The starting design is a 66-residue minibinder with two helices and a loop at its N-terminus, set against a predicted acetyltransferase from Bacillota. All structures and binding outcomes here are computed, and none is measured.

Target sequence: MMNYRKADMKDISLLVSIRKRQLIDEGIEPNIDIDKELTRYFNNKLANNLLVEWIAEENNQIIATAAIAFIDFPPTYTNKTGRKGYITNMYTEPTSRGNGIATGMLDRLVNEAKERNIHKICLVASKLGRPVYKKYGFQDTDEWLELNL

Starting binder: EPSFLEYLSPSGRKIFEEYLEDSDEWLENGKKEPSESYKKNLDYLSKIYSGWRKPIEEQREKKKNQ

Predicted starting complex, target first:
């Protein structure tokens, strides 16, 4: 039976490990050490109530993770508070994929946003994750630009 | 609702800063056995974290049922 729980401070080393596994599985080369940066990120975000991460476990093994970060943008007429949810750290063990786990995790993250009166949610999708998000209802926009320096 | 950091007393915030410094040191020293200070402070902070989060979650659950 799968158990779902929210991460707390004792989970941070585990969250760092899974985030690195996710990045590698997405094809990103692990050519620098980011353990300190990830550890600081999770500590600060949890301490400031700016991130919620859900963990799915079975038989003392992590099967999936999913997180929503809460980010302030300038208010606008279509988003009065300016707050958005940013979905990140979406990972499901390869042998458990295709069983609706990612969708169940998305439902939990959307609920976290709703509890905080947040109505706009965004993410950056990997190639593997993109079909799941599109099926869930996420839509492409043409408005965001990046400049690499 | 206050963040966990806002919930901590001034001495609790000092412990959080020490914990972060100990964590950095552990990572910089090749992730060898963490210091006793790190372990003690993480245990303390984790207990406070649970105590901070539980009432918040209970209040949110009550609003859903109204």
């Amino acid at each position: 039976m799968m158990n779902y729980r929210k991460a707390d401070m004792k989970d941070i080393s585990l969250l760092v490990s899974i985030r690195k596994r996710q990045l590698i599985d997405e094809g990103i080369e692990p050519n620098i050490d980011i353990d300190k940066e990830l550890t600081r990120y999770f500590n600060n975000k949890l301490a400031n109530n700016l991130l919620v991460e859900w963990i799915a476990e079975e038989n003392n093994q992590i099967i999936a993770t999913a997180a929503i970060a809460f980010i302030d943008f300038p208010p606008t007429y279509t988003n009065k508070t300016g707050r958005k949810g940013y979905i990140t750290n979406m990972y499901t063990e390869p042998t458990s994929r295709g069983n609706g786990i990612a969708t169940g995790m998305l439902d939990r993250l959307v609920n976290e946003a709703k509890e905080r009166n947040i109505h706009k949610i965004c993410l950056v999708a990997s190639k593997l994750g993109r079909p799941v998000y599109k099926k869930y209802g996420f839509q492409d926009t043409d408005e965001w630009l990046e400049l690499n320096l | 609702e206050p963040s966990f950091l806002e919930y901590l007393s001034p001495s609790g915030r000092k412990i959080f800063e020490e914990y972060l410094e100990d964590s950095d040191e552990w990572l910089e020293n090749g992730k060898k056995e963490p210091s006793e200070s790190y372990k003690k402070n993480l245990d303390y902070l984790s207990k406070i974290y649970s105590g901070w989060r539980k009432p918040i979650e209970e209040q949110r659950e009550k609003k859903k049922n109204q």

The binder's F4, F16, Y19, L42, L45 and Y49 gather around the target's M9, while the backbone of F4 and L5 hydrogen bonds to that of the target's A47. Binder helix 1 lies along the target helix carrying K36, R40 and N43. Helix 2 runs past the target's K10 and K6 and reaches E115, with salt bridges along the way.

Each step makes one or two substitutions in the baseline, meaning the best design so far.

## Step 1: P2I and P55Y

With P2I and P55Y, predicted binding improves over the starting design. In the binder's N-terminal loop, P2 has no steady contact, and I2 only grazes the target's N49. Position 55, in helix 2, makes no lasting contact as either residue, though nearby R53 now rests against the target's K6.

Replacing a proline may let the helix form more regularly, but the contacts explain little, and neither substitution can be credited alone. Both are carried forward.

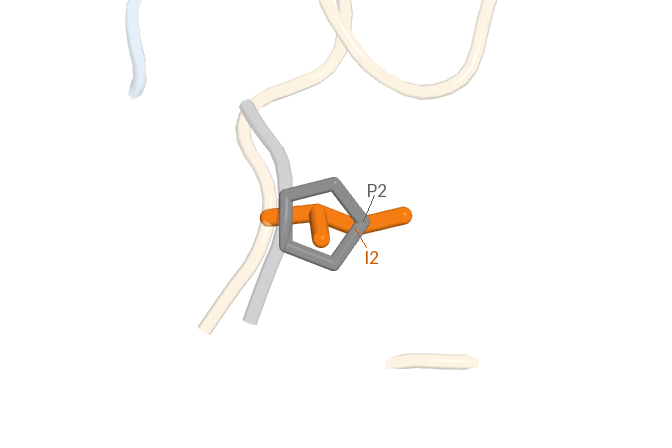
P2I, with no target residue close enough to draw; in the close-ups, old side chains are gray, new ones orange and target residues blue. Throughout, dashed lines are the polar contacts of just the one model drawn; the description keeps to bonds found in a majority of the models.

## Step 2: S11D and G12D

The S11D and G12D mutant preserves predicted binding. Both positions are in helix 1, and neither holds a contact with the target before or after. Despite small changes around the binder's E28 and K31, the added negative charge seems to matter little here. The baseline stays.

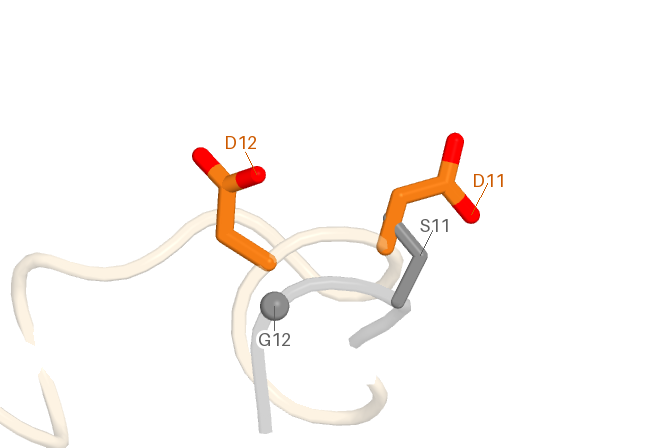
S11D and G12D, with no target residue near enough to show.

## Step 3: L20M and L45I

For the L20M and L45I variant, the modelled interface binds about as well as the baseline. In helix 1, L20 lies against the target's R40 and N43, while M20 keeps only N43. In helix 2, I45 touches the target's M9 just as L45 does. Both replacements are hydrophobic and similar in size to leucine, which probably explains the tolerance. Neither is kept.

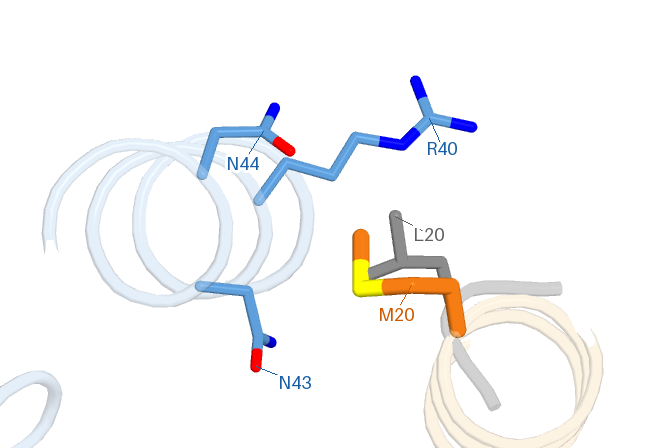
L20M beside the target's R40, N43 and N44.

## Step 4: K31H

With K31H, predicted binding holds steady. The binder's K31, in the loop after helix 1, forms a salt bridge with the target's D35 but also sits near the like-charged K20. The shorter, mostly neutral histidine engages neither. Losing an attraction and a repulsion together may cancel out, or both may be weak. K31 stays.

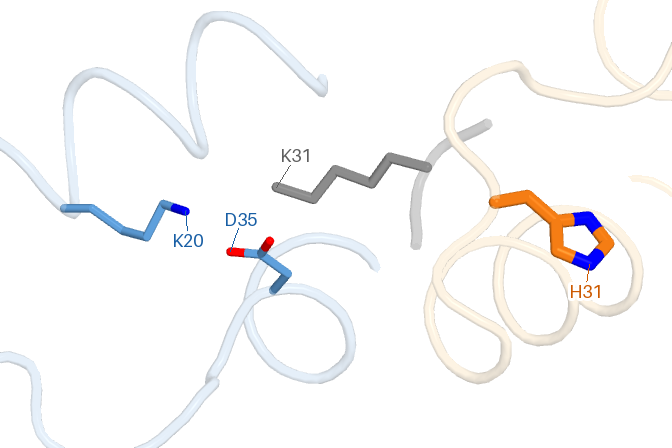
K31H with the target's K20 and D35.

## Step 5: Y49F

The Y49F mutant shows enhanced binding in the prediction. This helix 2 ring sits against the target's D8, M9 and L46, and phenylalanine keeps the same partners. The only new contact is a like-charge approach between the binder's E1 and the target's E112, an unlikely source of benefit.

What changes is the hydroxyl. Burying a polar group without a hydrogen bond is costly, so a plain ring plausibly suits the greasy surface of M9 and L46 better. Y49F joins P2I and P55Y in the baseline.

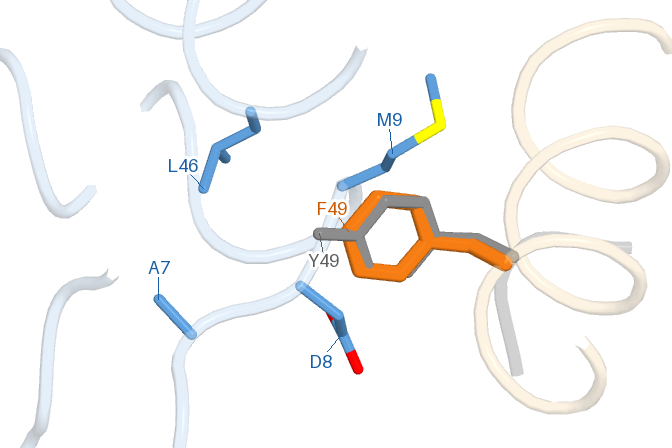
Y49F among the target's A7, D8, M9 and L46.

## Step 6: E57Q

For the E57Q variant, computed binding is about the same as the baseline's. The salt bridge from E57 in helix 2 to the target's K6 disappears, and neutral glutamine finds no replacement. That pair apparently contributes little, as is common when water competes for both charges. The baseline is unchanged.

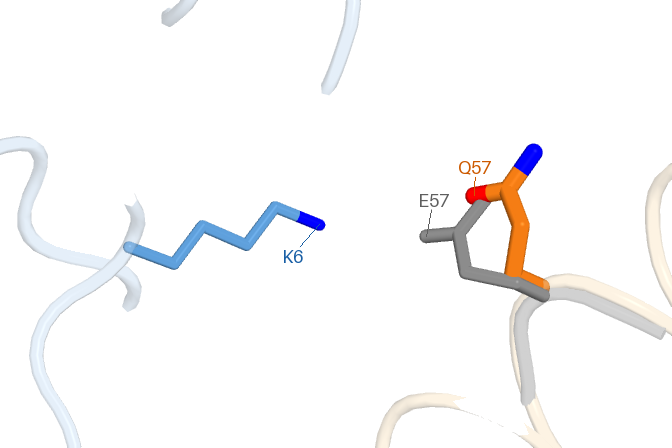
E57Q next to the target's K6.

## Step 7: F4L and F16K

With F4L and F16K, predicted binding deteriorates sharply, and the binder can no longer be placed reliably. In the baseline, F4 from the loop and F16 from helix 1 both press on the target's M9 and A47. Leucine offers less surface than the ring, and lysine brings a charge to a nonpolar patch. Either could disrupt the cluster, and this pair cannot tell us which. Both are dropped.

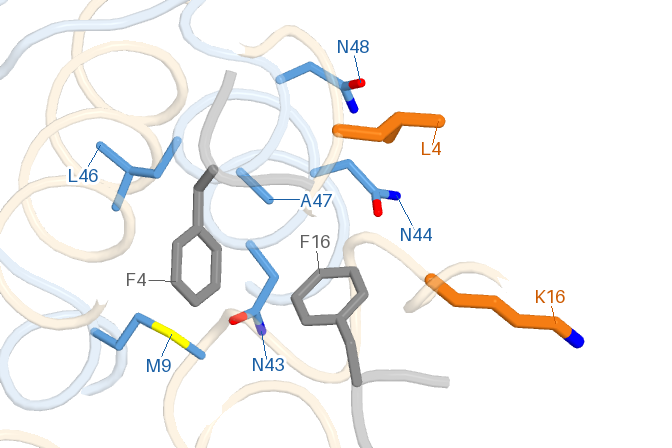
F4L and F16K laid onto the baseline pose, with the target's M9, N43, N44, L46, A47 and N48.

## Step 8: S46D

The S46D mutant has greatly diminished predicted binding, with no dependable pose. The binder's S46, in helix 2, sits against the target's K10, so an aspartate might look like a ready salt bridge partner. But it also lies beside M9, where a larger, charged side chain may not fit or stay hydrated. Aspartate is a poor helix former, too. Serine stays.

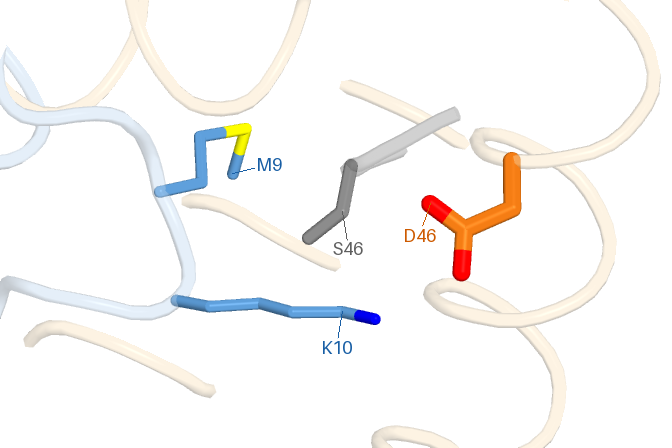
S46D laid onto the baseline pose, near the target's M9 and K10.

## Step 9: L42N and K64E

For the L42N and K64E variant, the interface is predicted to bind far worse. Both sites are in helix 2. L42 covers part of the target's M9, whereas N42 hydrogen bonds to its backbone instead. K64 pairs with the target's E115, whereas E64 puts acid against acid. The salt bridges from the binder's E57 and R60 also vanish.

Lost hydrophobic cover and new repulsion are both plausible causes, and their shares are unknown. Neither substitution is kept.

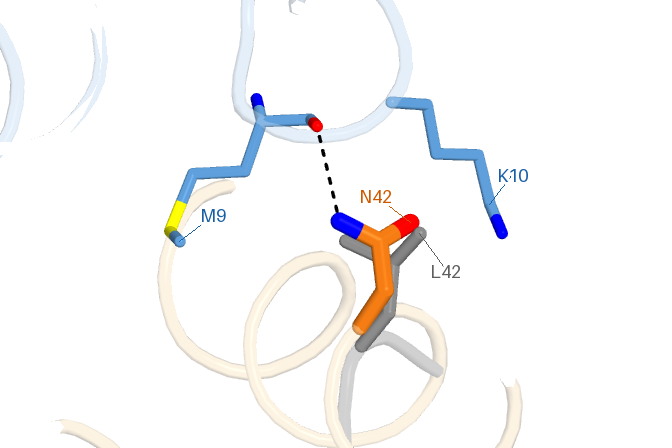
L42N beside the target's M9 and K10.

## Step 10: D24E and K63E

With D24E and K63E, predicted binding falls below the baseline. In helix 1, D24 leans on the target's K36 and forms a salt bridge with R40. The longer E24 keeps the bridge but loses K36, and the binder's L5 and L20 also give up some packing.

In helix 2, K63 only brushes the target's E115 and N117, and E63 touches neither. A looser fit or added negative charge near E115 could be responsible. The baseline stands.

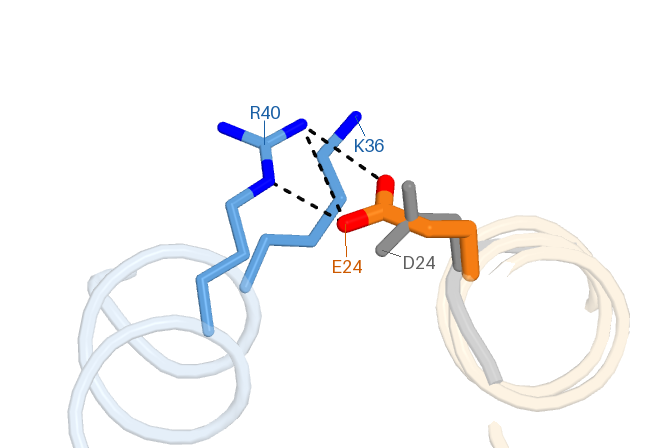
D24E with the target's K36 and R40.

## Step 11: R60D

The R60D mutant shows diminished predicted binding. In the baseline, R60 reaches from helix 2 to form a salt bridge with the target's E112 and lie against E115, although the target's positive K6 and R116 are close too. Aspartate makes none of these contacts. A long, positive side chain seems to suit this mixed patch better than a short acid, so R60 stays.

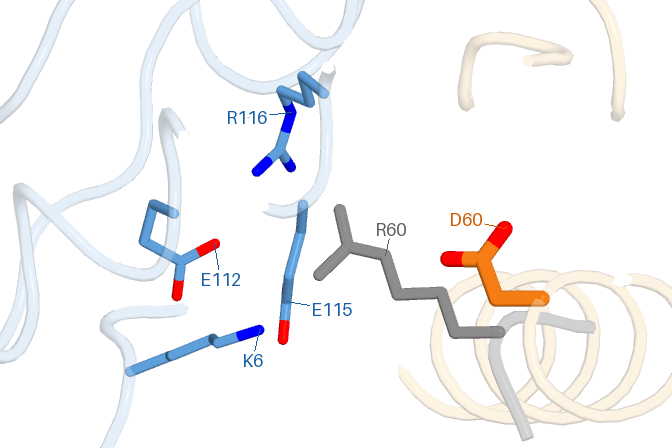
R60D among the target's K6, E112, E115 and R116.

## Step 12: L20E and K63T

For the L20E and K63T variant, the modelled interface binds worse. The binder's E20 gains a salt bridge with the target's R40 and a hydrogen bond to N44, but loses leucine's contact with N43. T63 gives up lysine's faint contacts, and the binder's R60 loses its bridge to E112.

New polar contacts do not guarantee a gain. Position 20 may prefer a hydrophobic residue, which fits the tolerated methionine in step 3. However, both variants that replace K63 fare worse, so that site may matter too. Neither substitution is carried forward.

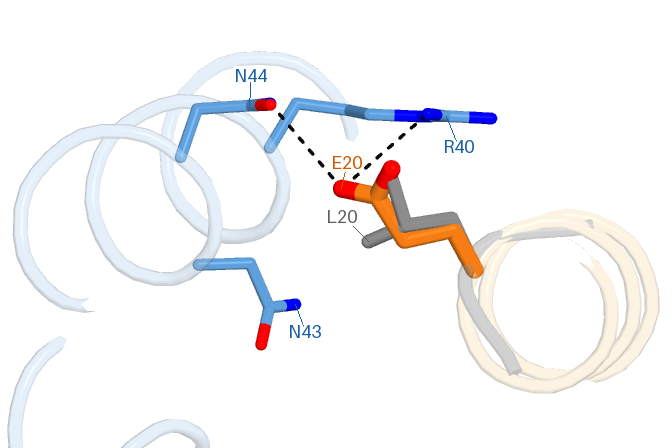
L20E facing the target's R40, N43 and N44.

## Step 13: E28Y

With E28Y, predicted binding deteriorates markedly. The binder's E28, in helix 1, forms a salt bridge with the target's K36, while tyrosine settles on no partner. Since this substitution is made alone, it suggests that an acid matters here, although the contacts do not show why this bridge should count so much more than that of E57. E28 stays.

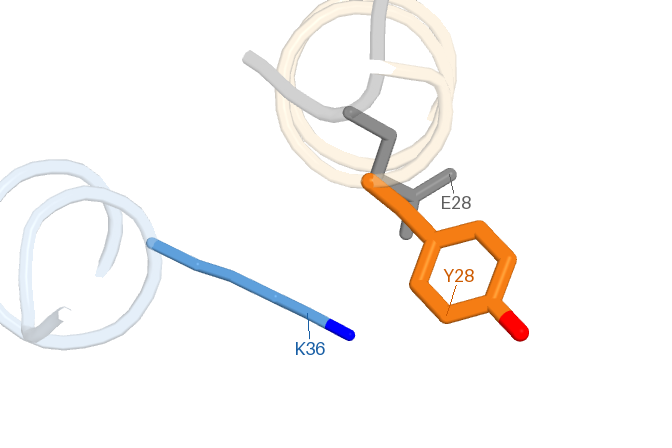
E28Y near the target's K36.

## Step 14: R53Q

The R53Q mutant preserves computed binding. In helix 2, R53 rests on the target's K6 and hydrogen bonds to the backbone of A7. Glutamine loses the first contact but can still donate the hydrogen bond, so the positive charge appears dispensable. With no gain, the baseline keeps R53.

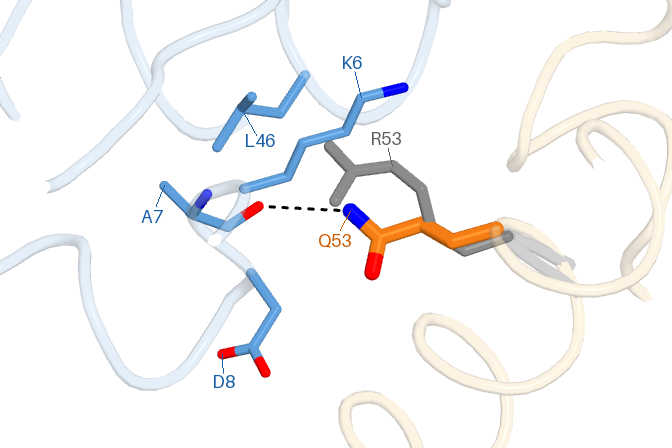
R53Q with the target's K6, A7, D8 and L46.

## Step 15: F4Y

For the F4Y variant, the interface is expected to bind far worse. The pose shifts, and Y4 keeps neither the packing of F4 against the target's M9 and A47 nor its backbone hydrogen bond. Neighboring L5 also loses its packing against A47.

The added hydroxyl probably finds no room or partner in this nonpolar spot, echoing the preference at position 49. This also fits step 7, though it does not establish what leucine alone would do. F4 stays.

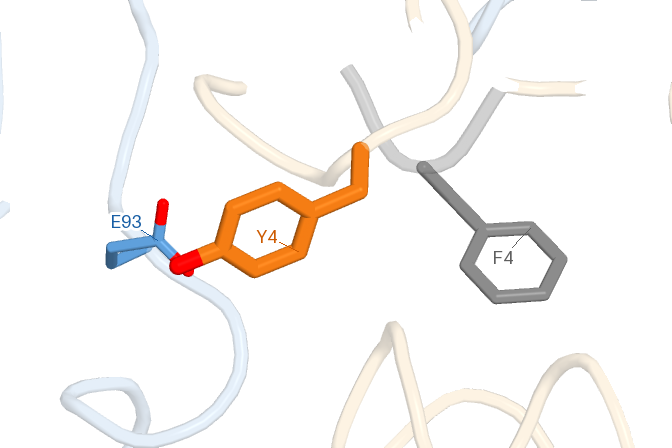
F4Y with the old binder laid onto the new pose, showing the target's E93.

## Step 16: G51L

With G51L, predicted binding holds steady. Neither residue makes a lasting target contact from this helix 2 position. Leucine generally favors a helix more than glycine does, but no benefit shows here, and the substitution is not kept.

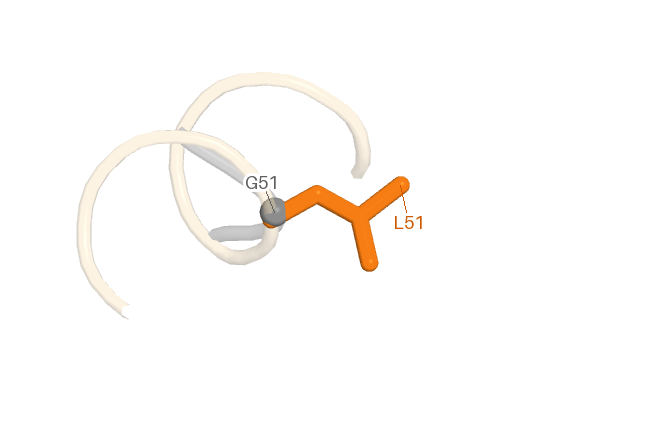
G51L, with no target residue close enough to draw.

## Step 17: S3D and E28R

The S3D and E28R mutant has greatly diminished predicted binding, and no trustworthy pose emerges. In the baseline, the binder's S3 touches the target's N48, and E28 pairs with K36. Aspartate adds charge beside F4, while arginine would face a lysine with like charge. Given step 13, losing E28 could be enough, so the effect of S3D remains unknown. Both are dropped.

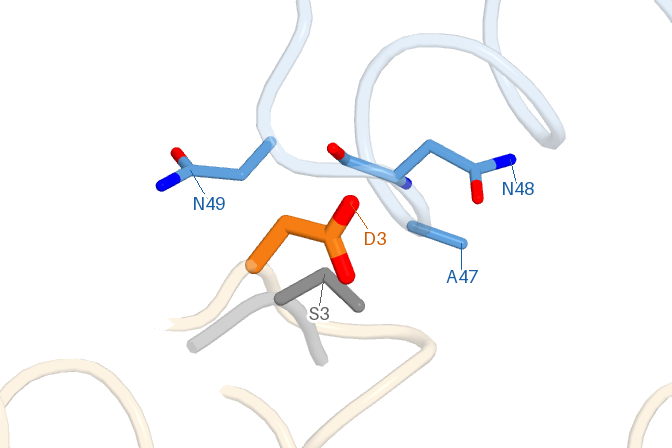
S3D laid onto the baseline pose, beside the target's A47, N48 and N49.

## The resulting design

The best design is the one from step 5, carrying P2I, P55Y and Y49F. It is predicted to bind far better than the starting design, with a confidently modelled interface.

Final binder: EISFLEYLSPSGRKIFEEYLEDSDEWLENGKKEPSESYKKNLDYLSKIFSGWRKYIEEQREKKKNQ

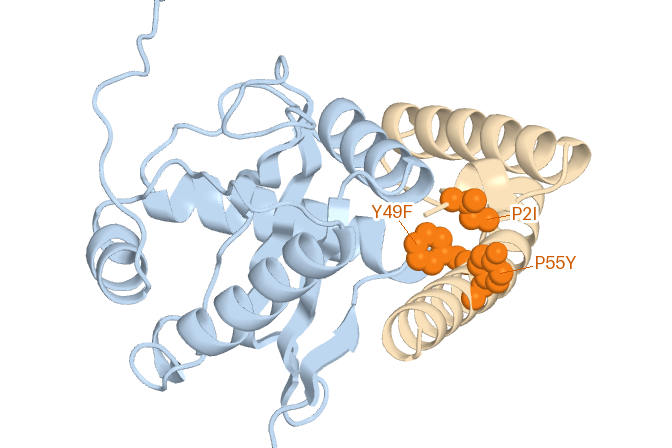
The whole final complex, with the target pale blue, the binder pale orange and the side chains that differ from the start as orange spheres.

## What this target wants

The predictions favor a hydrophobic cluster around the target's M9, L46 and A47. Phenylalanine is preferred to tyrosine at binder positions 4 and 49, and small serine to aspartate at 46. Keeping F16, L42 and a hydrophobic residue at 20 also looks prudent, though these were only changed in pairs.

Around that cluster, the predictions favor an acid at binder position 28, facing the target's K36, and arginine over aspartate at 60, facing E112 and E115. The case for keeping D24, K63 and K64 is less certain, again resting on paired substitutions. Positions 11, 12, 31, 51, 53 and 57 tolerate the replacements tried, as do 20 and 45 when they stay hydrophobic.

The changes to avoid, by these predictions, are new hydroxyls or charges around the target's M9, loss of the acid facing K36, and acids at the end of binder helix 2 near E112 and E115.